User: The target is a winged helix-turn-helix DNA-binding protein from Prolixibacteraceae.

Target sequence: MARIKDKTEKKIVQFLDENGPSFLGEVVKELKLSYSKGLEHVTQLLSKGIIKHSDPPLQYELNSEQK

Starting antibody Fv: VH: QVQLVQSGAEVKKPGASVKVSCKGSGYNIGKYSHHWVRQAPGQRLEWIGEIFPILGYIKYNQKFKGRVTLTVDISASTAYMELSSLRSEDTAVYYCARAIETADIPNALDIWGQGTLVTVSS VL: DVVMTQSPLSLPVTPGEPASISCRSSQSLVTRLGNIFLNWYLQKPGQSPQLLIYGASNRASGVPDRFSGSGSGTDFTLKISRVEAEDVGVYYCMQSLQSPFTFGQGTKVEIK

This is the structural model for those sequences.
């Protein structure tokens, strides 16, 4: 959380915290993002280790193993 | 404008490998999940796997794990499926397909290649 | 794996008449957010499959409004209000919620 400065990325993290594992399409629908913007932000959160893929493969969830 | 064009038909002997190419145009192939599906004669469609290049994600149907490799060359806008240790049961039409860009269903397949017949015979 | 079961498997129709195809899944295809991961494809003779319906009820771009989809949970229906000659082919339902993605057996629609 402290490593997230982007307002949209904070909203994505809050959404996943509240709803659990979710598809990119569900994230962008609820946050009213374009697919391209959602993909951009999810890619950043993945690279920072803040979120990870879950099963099924295109769902995302918070990475509780972040140290 | 958006399309997927696959490589031509292949005839292979048992034990060989085949690599099917799937060239995408009109969009950035790296920003979409691409799936491979096959259809043996008289059989239902069967999902092989998917690859999402910029997410670094690949998933295989466990039925094919160990024999199939999916790759994408983003600079060439081309996806590849390689299937090894071919058997006669692998005779099928192989399709590549792009997942739809929607807020609702990321895994619906909205653009399909024309298919590639792979025949495995002794 | 999620098992997808279609009925009927063969559907001869008279042009201008309605047609209805059933698809049943072995598990619910609805997420906790209410999204439905059931899709319909048409494979016309000699062609690759084409997307007709996604999310159980949404027509893909360019699909005529005589095609409609409905259902939730494990029971889904594709309807053609007035069958045309160009509608012949094999219709497949597919679930895209759980890996491996799985298809129904197909329903062959043909003019009698």

Reply: All structures and binding effects here are computational predictions, with no experimental measurement behind them.

User: Numbering each chain sequentially, what does heavy E101L/A103W do in the first round?

Reply: It ranks level with the starting design, which remains the parent. In CDR-H3, Leu101 keeps the glutamate's contact with target Tyr35 and adds target Leu58. Heavy Trp103 lies against target Val28 and Lys29 just as alanine does, so the extra bulk finds no new partner.

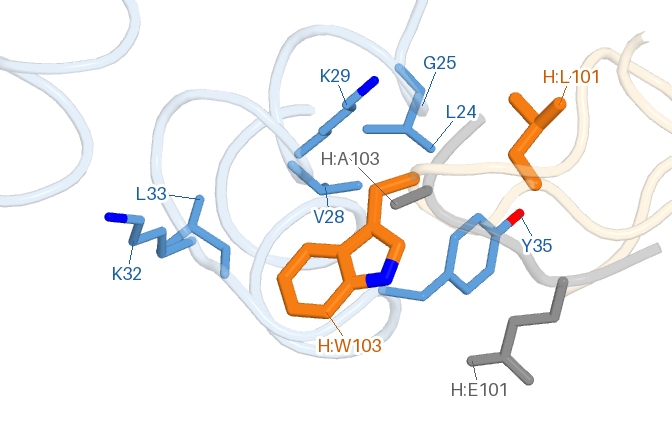
Heavy E101L/A103W near target Val28, Lys29 and Tyr35, with old side chains gray, new ones orange and target residues blue. Here and below, any dashes link polar atoms that lie close in one sampled model; a bond that most other predictions lack is treated as absent in the text.

User: What about heavy S33Q/E101T?

Reply: Predicted binding is essentially unchanged, and the parent stays. Position 33 in CDR-H1 only grazes target Leu58 as either serine or glutamine, while the shorter heavy Thr101 gives up most of the contact with target Tyr35.

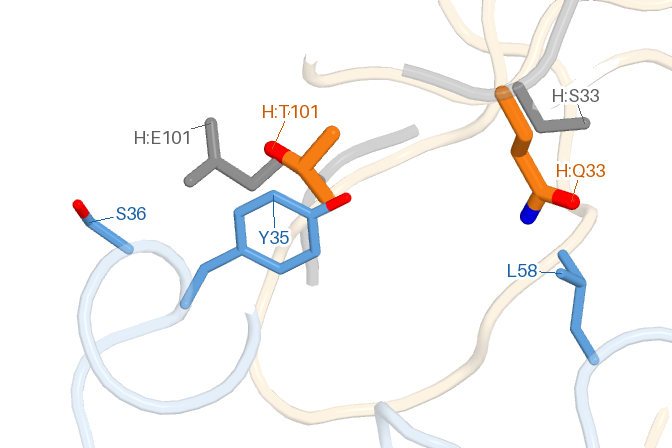
Heavy S33Q/E101T with target Tyr35, Ser36 and Leu58.

User: And heavy T102S?

Reply: It ranks about the same and is not kept. This CDR-H3 residue trades a marginal contact with target Gly25 for one with target Tyr35. Elsewhere, light Ser99 meets target Pro57, and heavy Lys31 leaves target Leu39.

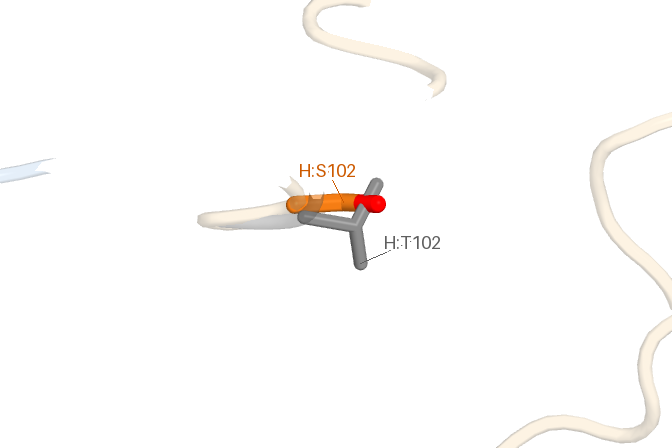
Heavy T102S, with no target residue near enough to be drawn.

User: How does heavy S33E with light R32S fare?

Reply: The pair ranks lower and is dropped. In the parent, Arg32 of CDR-L1 hydrogen-bonds to target Ser22 and the backbone of target Asn19, Gly20 and Pro21. Serine is probably too short to do that, but the variant cannot be placed reliably on the target, and neither replacement can be blamed alone.

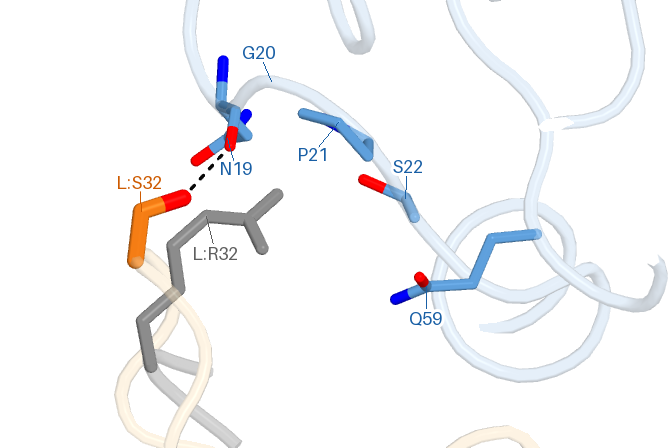
Light R32S beside target Asn19, Gly20, Pro21 and Ser22.

User: What happens with heavy L55V?

Reply: It is predicted to improve binding and becomes the parent. Leu55 in CDR-H2 rests on target Leu39 and His53. Valine instead meets target Leu46, and its backbone hydrogen-bonds to target His53. The smaller side chain may let the loop settle against the target's strand, although heavy Lys31 loses contact with target Leu39.

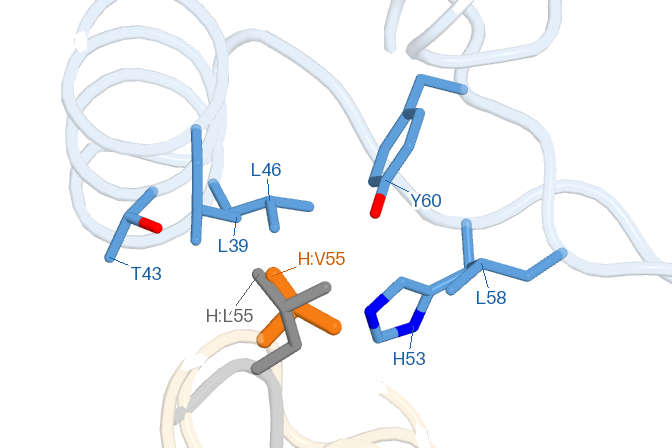
Heavy L55V among target Leu39, Leu46 and His53.

User: And heavy F52V, in the same loop?

Reply: That comes out behind in the prediction, so heavy Phe52 stays. Its ring spans target Leu39 and Leu58, whereas valine reaches only Leu58. This hydrophobic patch seems to need a side chain large enough to cover both leucines.

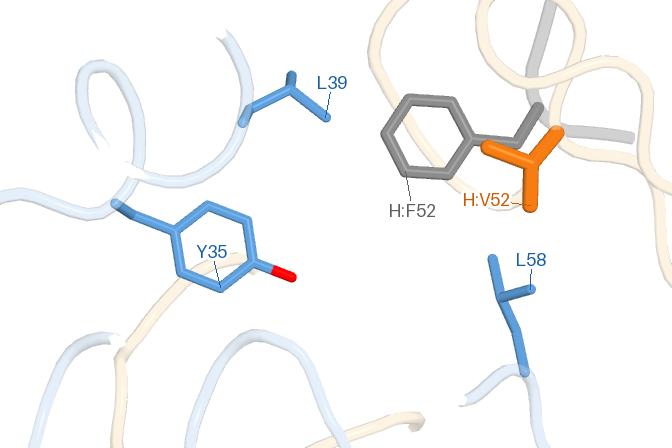
Heavy F52V with target Tyr35, Leu39 and Leu58.

User: What does light T31R/F37Y do?

Reply: It ranks higher, and both CDR-L1 replacements are carried forward. Light Thr31 already touches target Phe23 and hydrogen-bonds to target Glu26. Arginine still lies against both, but forms a salt bridge with that glutamate and a hydrogen bond to the backbone of target Pro21. Light Tyr37 preserves the aromatic contact with target Phe23.

Heavy Glu101 also gains contacts with target Phe23 and Gly25, including a hydrogen bond to the glycine's backbone. Light Asn35 loses its bond to target Glu26, and heavy Lys59 leaves target Pro56. The new charge pairing is a plausible source of the gain, though the two replacements are not tested apart.

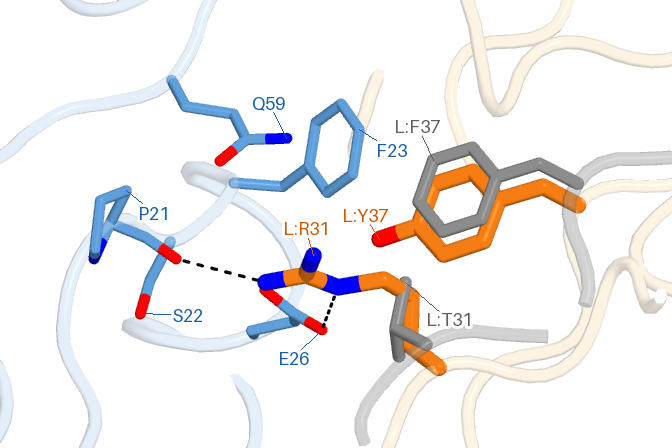
Light T31R/F37Y around target Pro21, Phe23 and Glu26.

User: How about heavy Y57R with light L33Y?

Reply: Together they are predicted to impair binding, and neither is kept. In CDR-H2, Arg57 retains the tyrosine's contacts with target His53 and Leu58 but lacks its hydrogen bond to target Asp55. Light Tyr33 keeps the leucine's contacts with target Phe15 and Glu26 and adds hydrogen bonds to target Lys29 and Glu30. Meanwhile, heavy Phe52 leaves target Leu58, light Phe101 leaves target Pro57, and the backbone of heavy Lys31 loses its bond to target Tyr35.

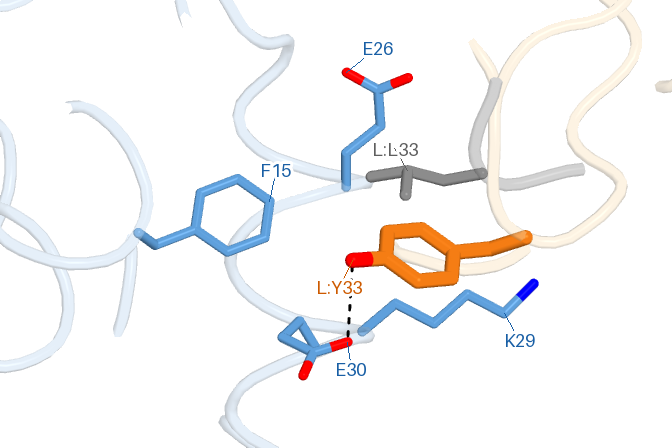
Light L33Y near target Phe15, Glu26, Lys29 and Glu30, with the old binder overlaid on the new pose.

User: And light L33Y alone?

Reply: It also ranks lower, so leucine stays. The tyrosine makes the same added contacts, heavy Val55 gains packing against target His53, and heavy Lys31 again loses its bond to target Tyr35. The contacts do not clearly explain the result. Exposed hydrogen bonds may earn little here, because they replace bonds to water.

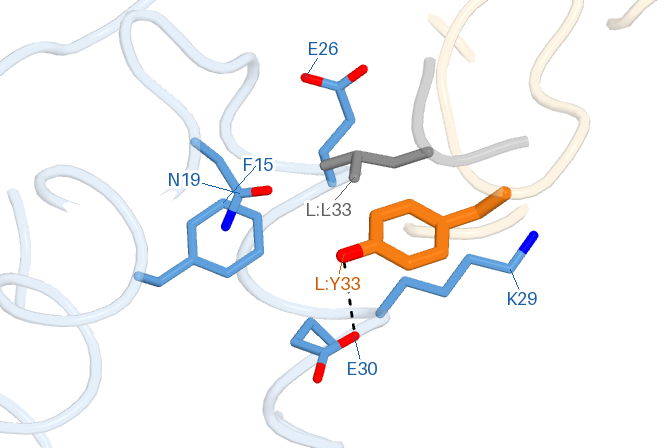
Light L33Y beside target Phe15, Glu26, Lys29 and Glu30.

User: What comes of heavy N107P with light F101V?

Reply: This pair comes out ahead in the prediction and becomes the parent. Asn107 in CDR-H3 hardly reaches target Pro57, while proline sits against target Phe23, a good match of nonpolar rings. In CDR-L3, Val101 gives up most of the phenylalanine's contact with target Pro57.

Target Tyr35 changes partners, leaving heavy Lys31 and Thr102 to pack and hydrogen-bond with heavy Glu101. Proline may stiffen CDR-H3 in a useful shape, but its share of the gain is not isolated.

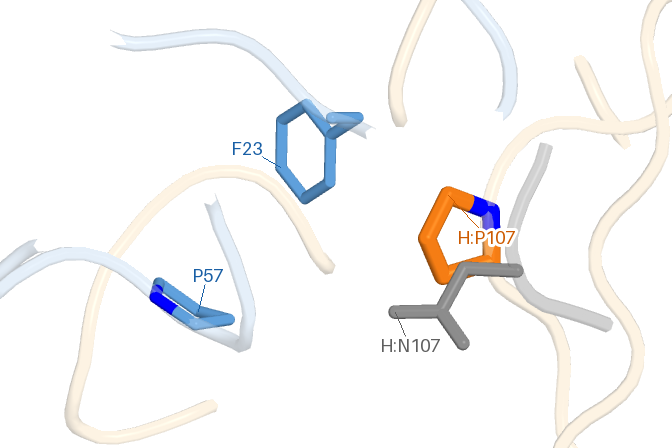
Heavy N107P with target Phe23 and Pro57.

User: What about heavy H35M/Y57R?

Reply: It ranks higher, and both replacements join the parent. His35 in CDR-H1 has no stable contact with the target, whereas the flexible, nonpolar methionine reaches target Pro57. Heavy Arg57 stays against target His53 and exchanges the tyrosine's packing and hydrogen bond at target Leu58 for bonds to the backbone of target Ser54 and Asp55.

Heavy Glu50, heavy Pro107 and light Ser99 also gain contacts along that target loop, while light Asn35 loses its bond to target Lys29. The earlier round with Y57R includes light L33Y, which is unfavorable alone, so neither round reveals the arginine's own effect.

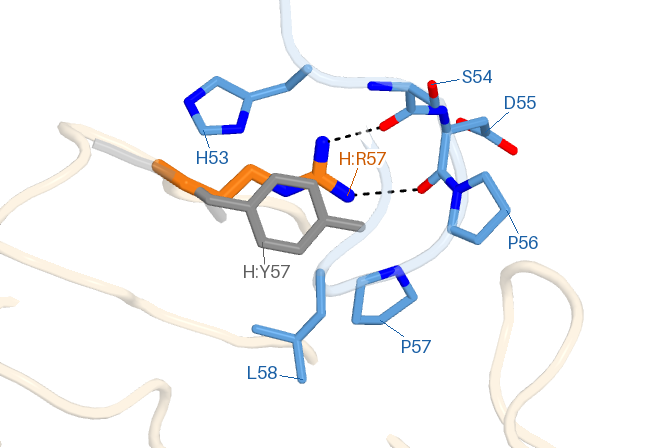
Heavy Y57R along target His53, Ser54, Asp55 and Leu58.

User: How does light Q98V/S99L do?

Reply: It ranks far lower and is discarded. In CDR-L3, Val98 loses the glutamine's faint contact with target Pro56, while Leu99 extends the serine's contact with target Asp55 to Pro56 and Pro57. Those contacts do not account for so large a drop. Crowding, or the loss of polar groups beside an aspartate, could contribute.

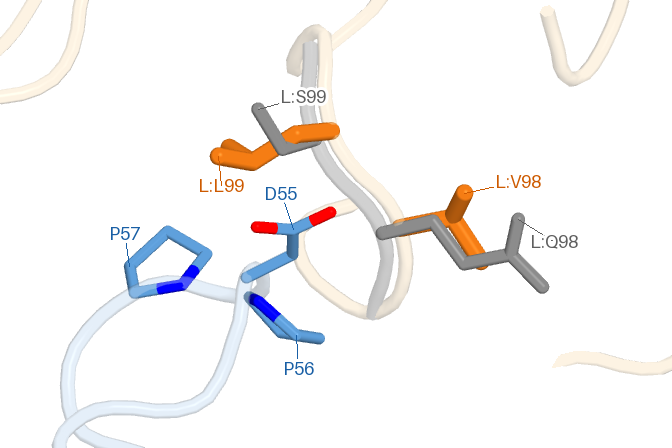
Light Q98V/S99L beside target Asp55, Pro56 and Pro57.

User: And heavy E101D/D104E?

Reply: The prediction is about even, so the parent stands. Heavy Glu101 hydrogen-bonds to target Tyr35 and the backbone of target Gly25. The shorter aspartate loses that tyrosine but bonds to the backbone of both target Leu24 and Gly25, still touching target Leu58. Heavy position 104 goes from brushing target Lys29 to no lasting contact.

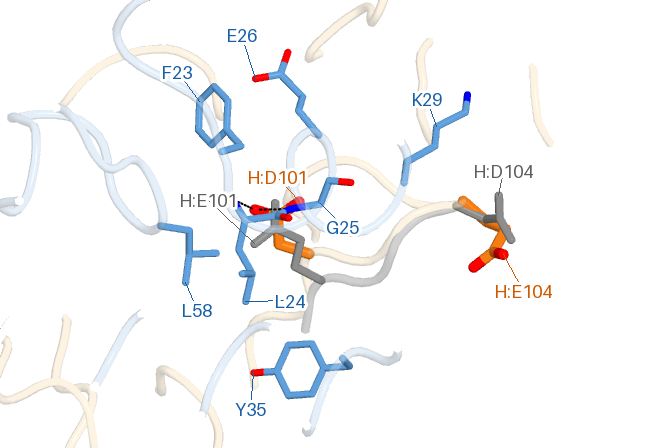
Heavy E101D/D104E near target Leu24, Gly25, Lys29 and Tyr35.

User: What if heavy E101D is paired with light L33F?

Reply: That ranks alongside the parent too and is not adopted. Heavy Asp101 makes the same bonds to the target backbone. Light Phe33 keeps the leucine's contact with target Phe15 and swaps target Glu26 for Glu30, so an aromatic ring appears tolerable here, at least in this combination.

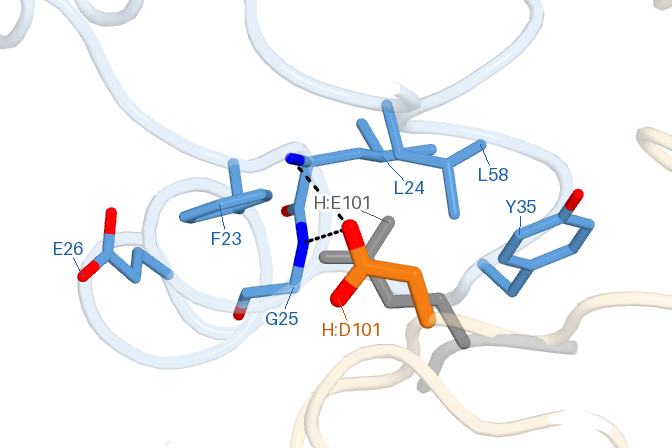
Heavy E101D with target Leu24, Gly25, Tyr35 and Leu58.

User: What does light S96F change?

Reply: Predicted binding holds steady, and serine is retained. Ser96 in CDR-L3 only skims target Phe23, while phenylalanine lies against target Pro57 and Leu58. Heavy Arg57 also reaches that proline, but heavy Met35 loses it, so the ring may simply trade one contact for another.

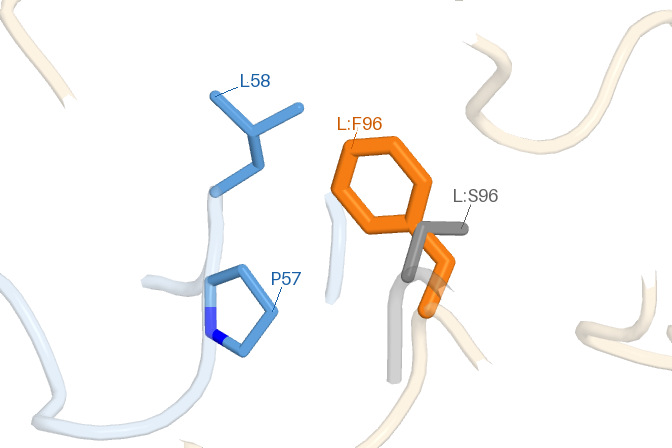
Light S96F next to target Pro57 and Leu58.

User: And heavy E101I/A103T?

Reply: It comes out far behind in the prediction and is dropped. Heavy Ile101 touches target Tyr35 but loses the glutamate's hydrogen bonds and its packing on target Gly25 and Leu58. Heavy Thr103 meets target Val28 in place of Lys29.

Losing the carboxylate is a likely cause, though threonine may contribute. Leucine and threonine at heavy 101 are tolerated in the early rounds, perhaps because the glutamate in that parent has no such bonds to lose.

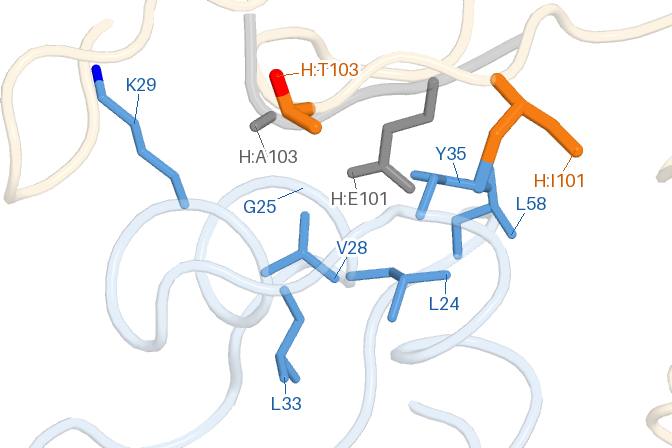
Heavy E101I/A103T among target Gly25, Val28, Lys29 and Tyr35.

User: What about heavy E101D by itself?

Reply: It ranks about the same, and the parent keeps glutamate. Aspartate again bonds to the backbone of target Leu24 and Gly25, while heavy Lys31 and Tyr32 take over contact with target Tyr35. Either acid seems to suit this backbone site.

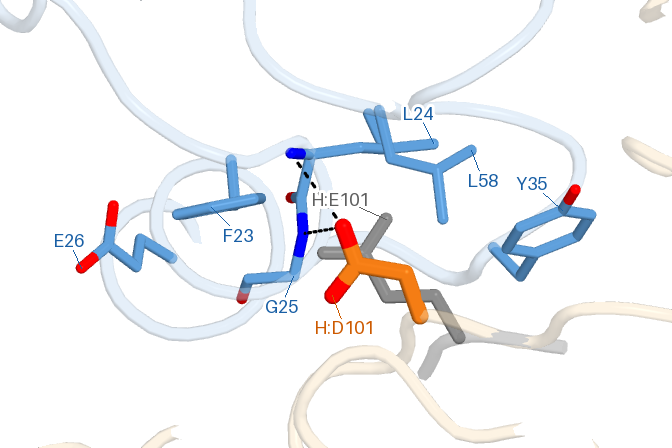
Heavy E101D beside target Leu24, Gly25, Tyr35 and Leu58.

User: Which design is best overall?

Reply: It carries heavy H35M/L55V/Y57R/N107P and light T31R/F37Y/F101V. It ranks far higher than the start, and its interface is predicted with confidence.

Final sequence: VH: QVQLVQSGAEVKKPGASVKVSCKGSGYNIGKYSHMWVRQAPGQRLEWIGEIFPIVGRIKYNQKFKGRVTLTVDISASTAYMELSSLRSEDTAVYYCARAIETADIPPALDIWGQGTLVTVSS VL: DVVMTQSPLSLPVTPGEPASISCRSSQSLVRRLGNIYLNWYLQKPGQSPQLLIYGASNRASGVPDRFSGSGSGTDFTLKISRVEAEDVGVYYCMQSLQSPVTFGQGTKVEIK

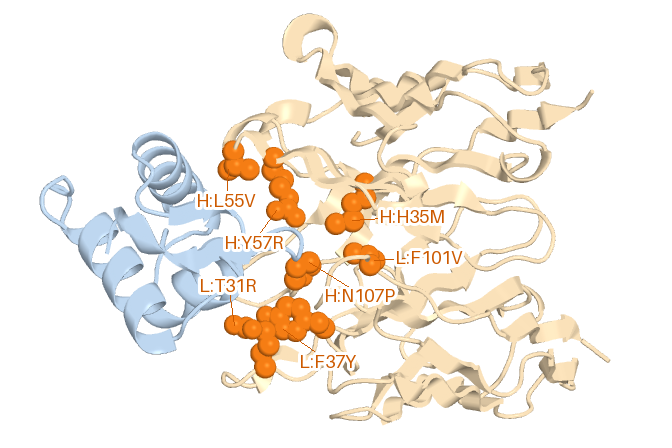
The whole final complex, with the target pale blue, the binder pale orange and side chains that differ from the start as orange spheres.

User: So what does this target want from a binder?

Reply: The predictions favor nonpolar cover for its hydrophobic residues. A large ring at heavy 52 spans target Leu39 and Leu58, with heavy Ile54 alongside, while a compact valine at heavy 55 fits against target Leu46 and His53. Heavy Pro107, light Tyr37 and light Leu97 surround target Phe23, and heavy Met35, heavy Glu50 and light Val101 meet target Pro57.

Around that packing, they favor charged side chains with specific partners. Light Arg31 pairs with target Glu26, light Arg32 bonds to target Asn19, and heavy Lys59 pairs with target Asp55. The target's backbone is useful too, offering Gly25 to an acid at heavy 101, and Ser54 and Asp55 to heavy Arg57. Several of these residues arrive in paired replacements, so their individual worth is uncertain.

The predictions argue against shrinking heavy Phe52 or placing tyrosine at light 33. They also disfavor heavy S33E with light R32S, and most strongly heavy E101I/A103T and light Q98V/S99L. Overall, they favor preserving the polar anchors and fitting each side chain to its space over adding bulk just to touch more of the target.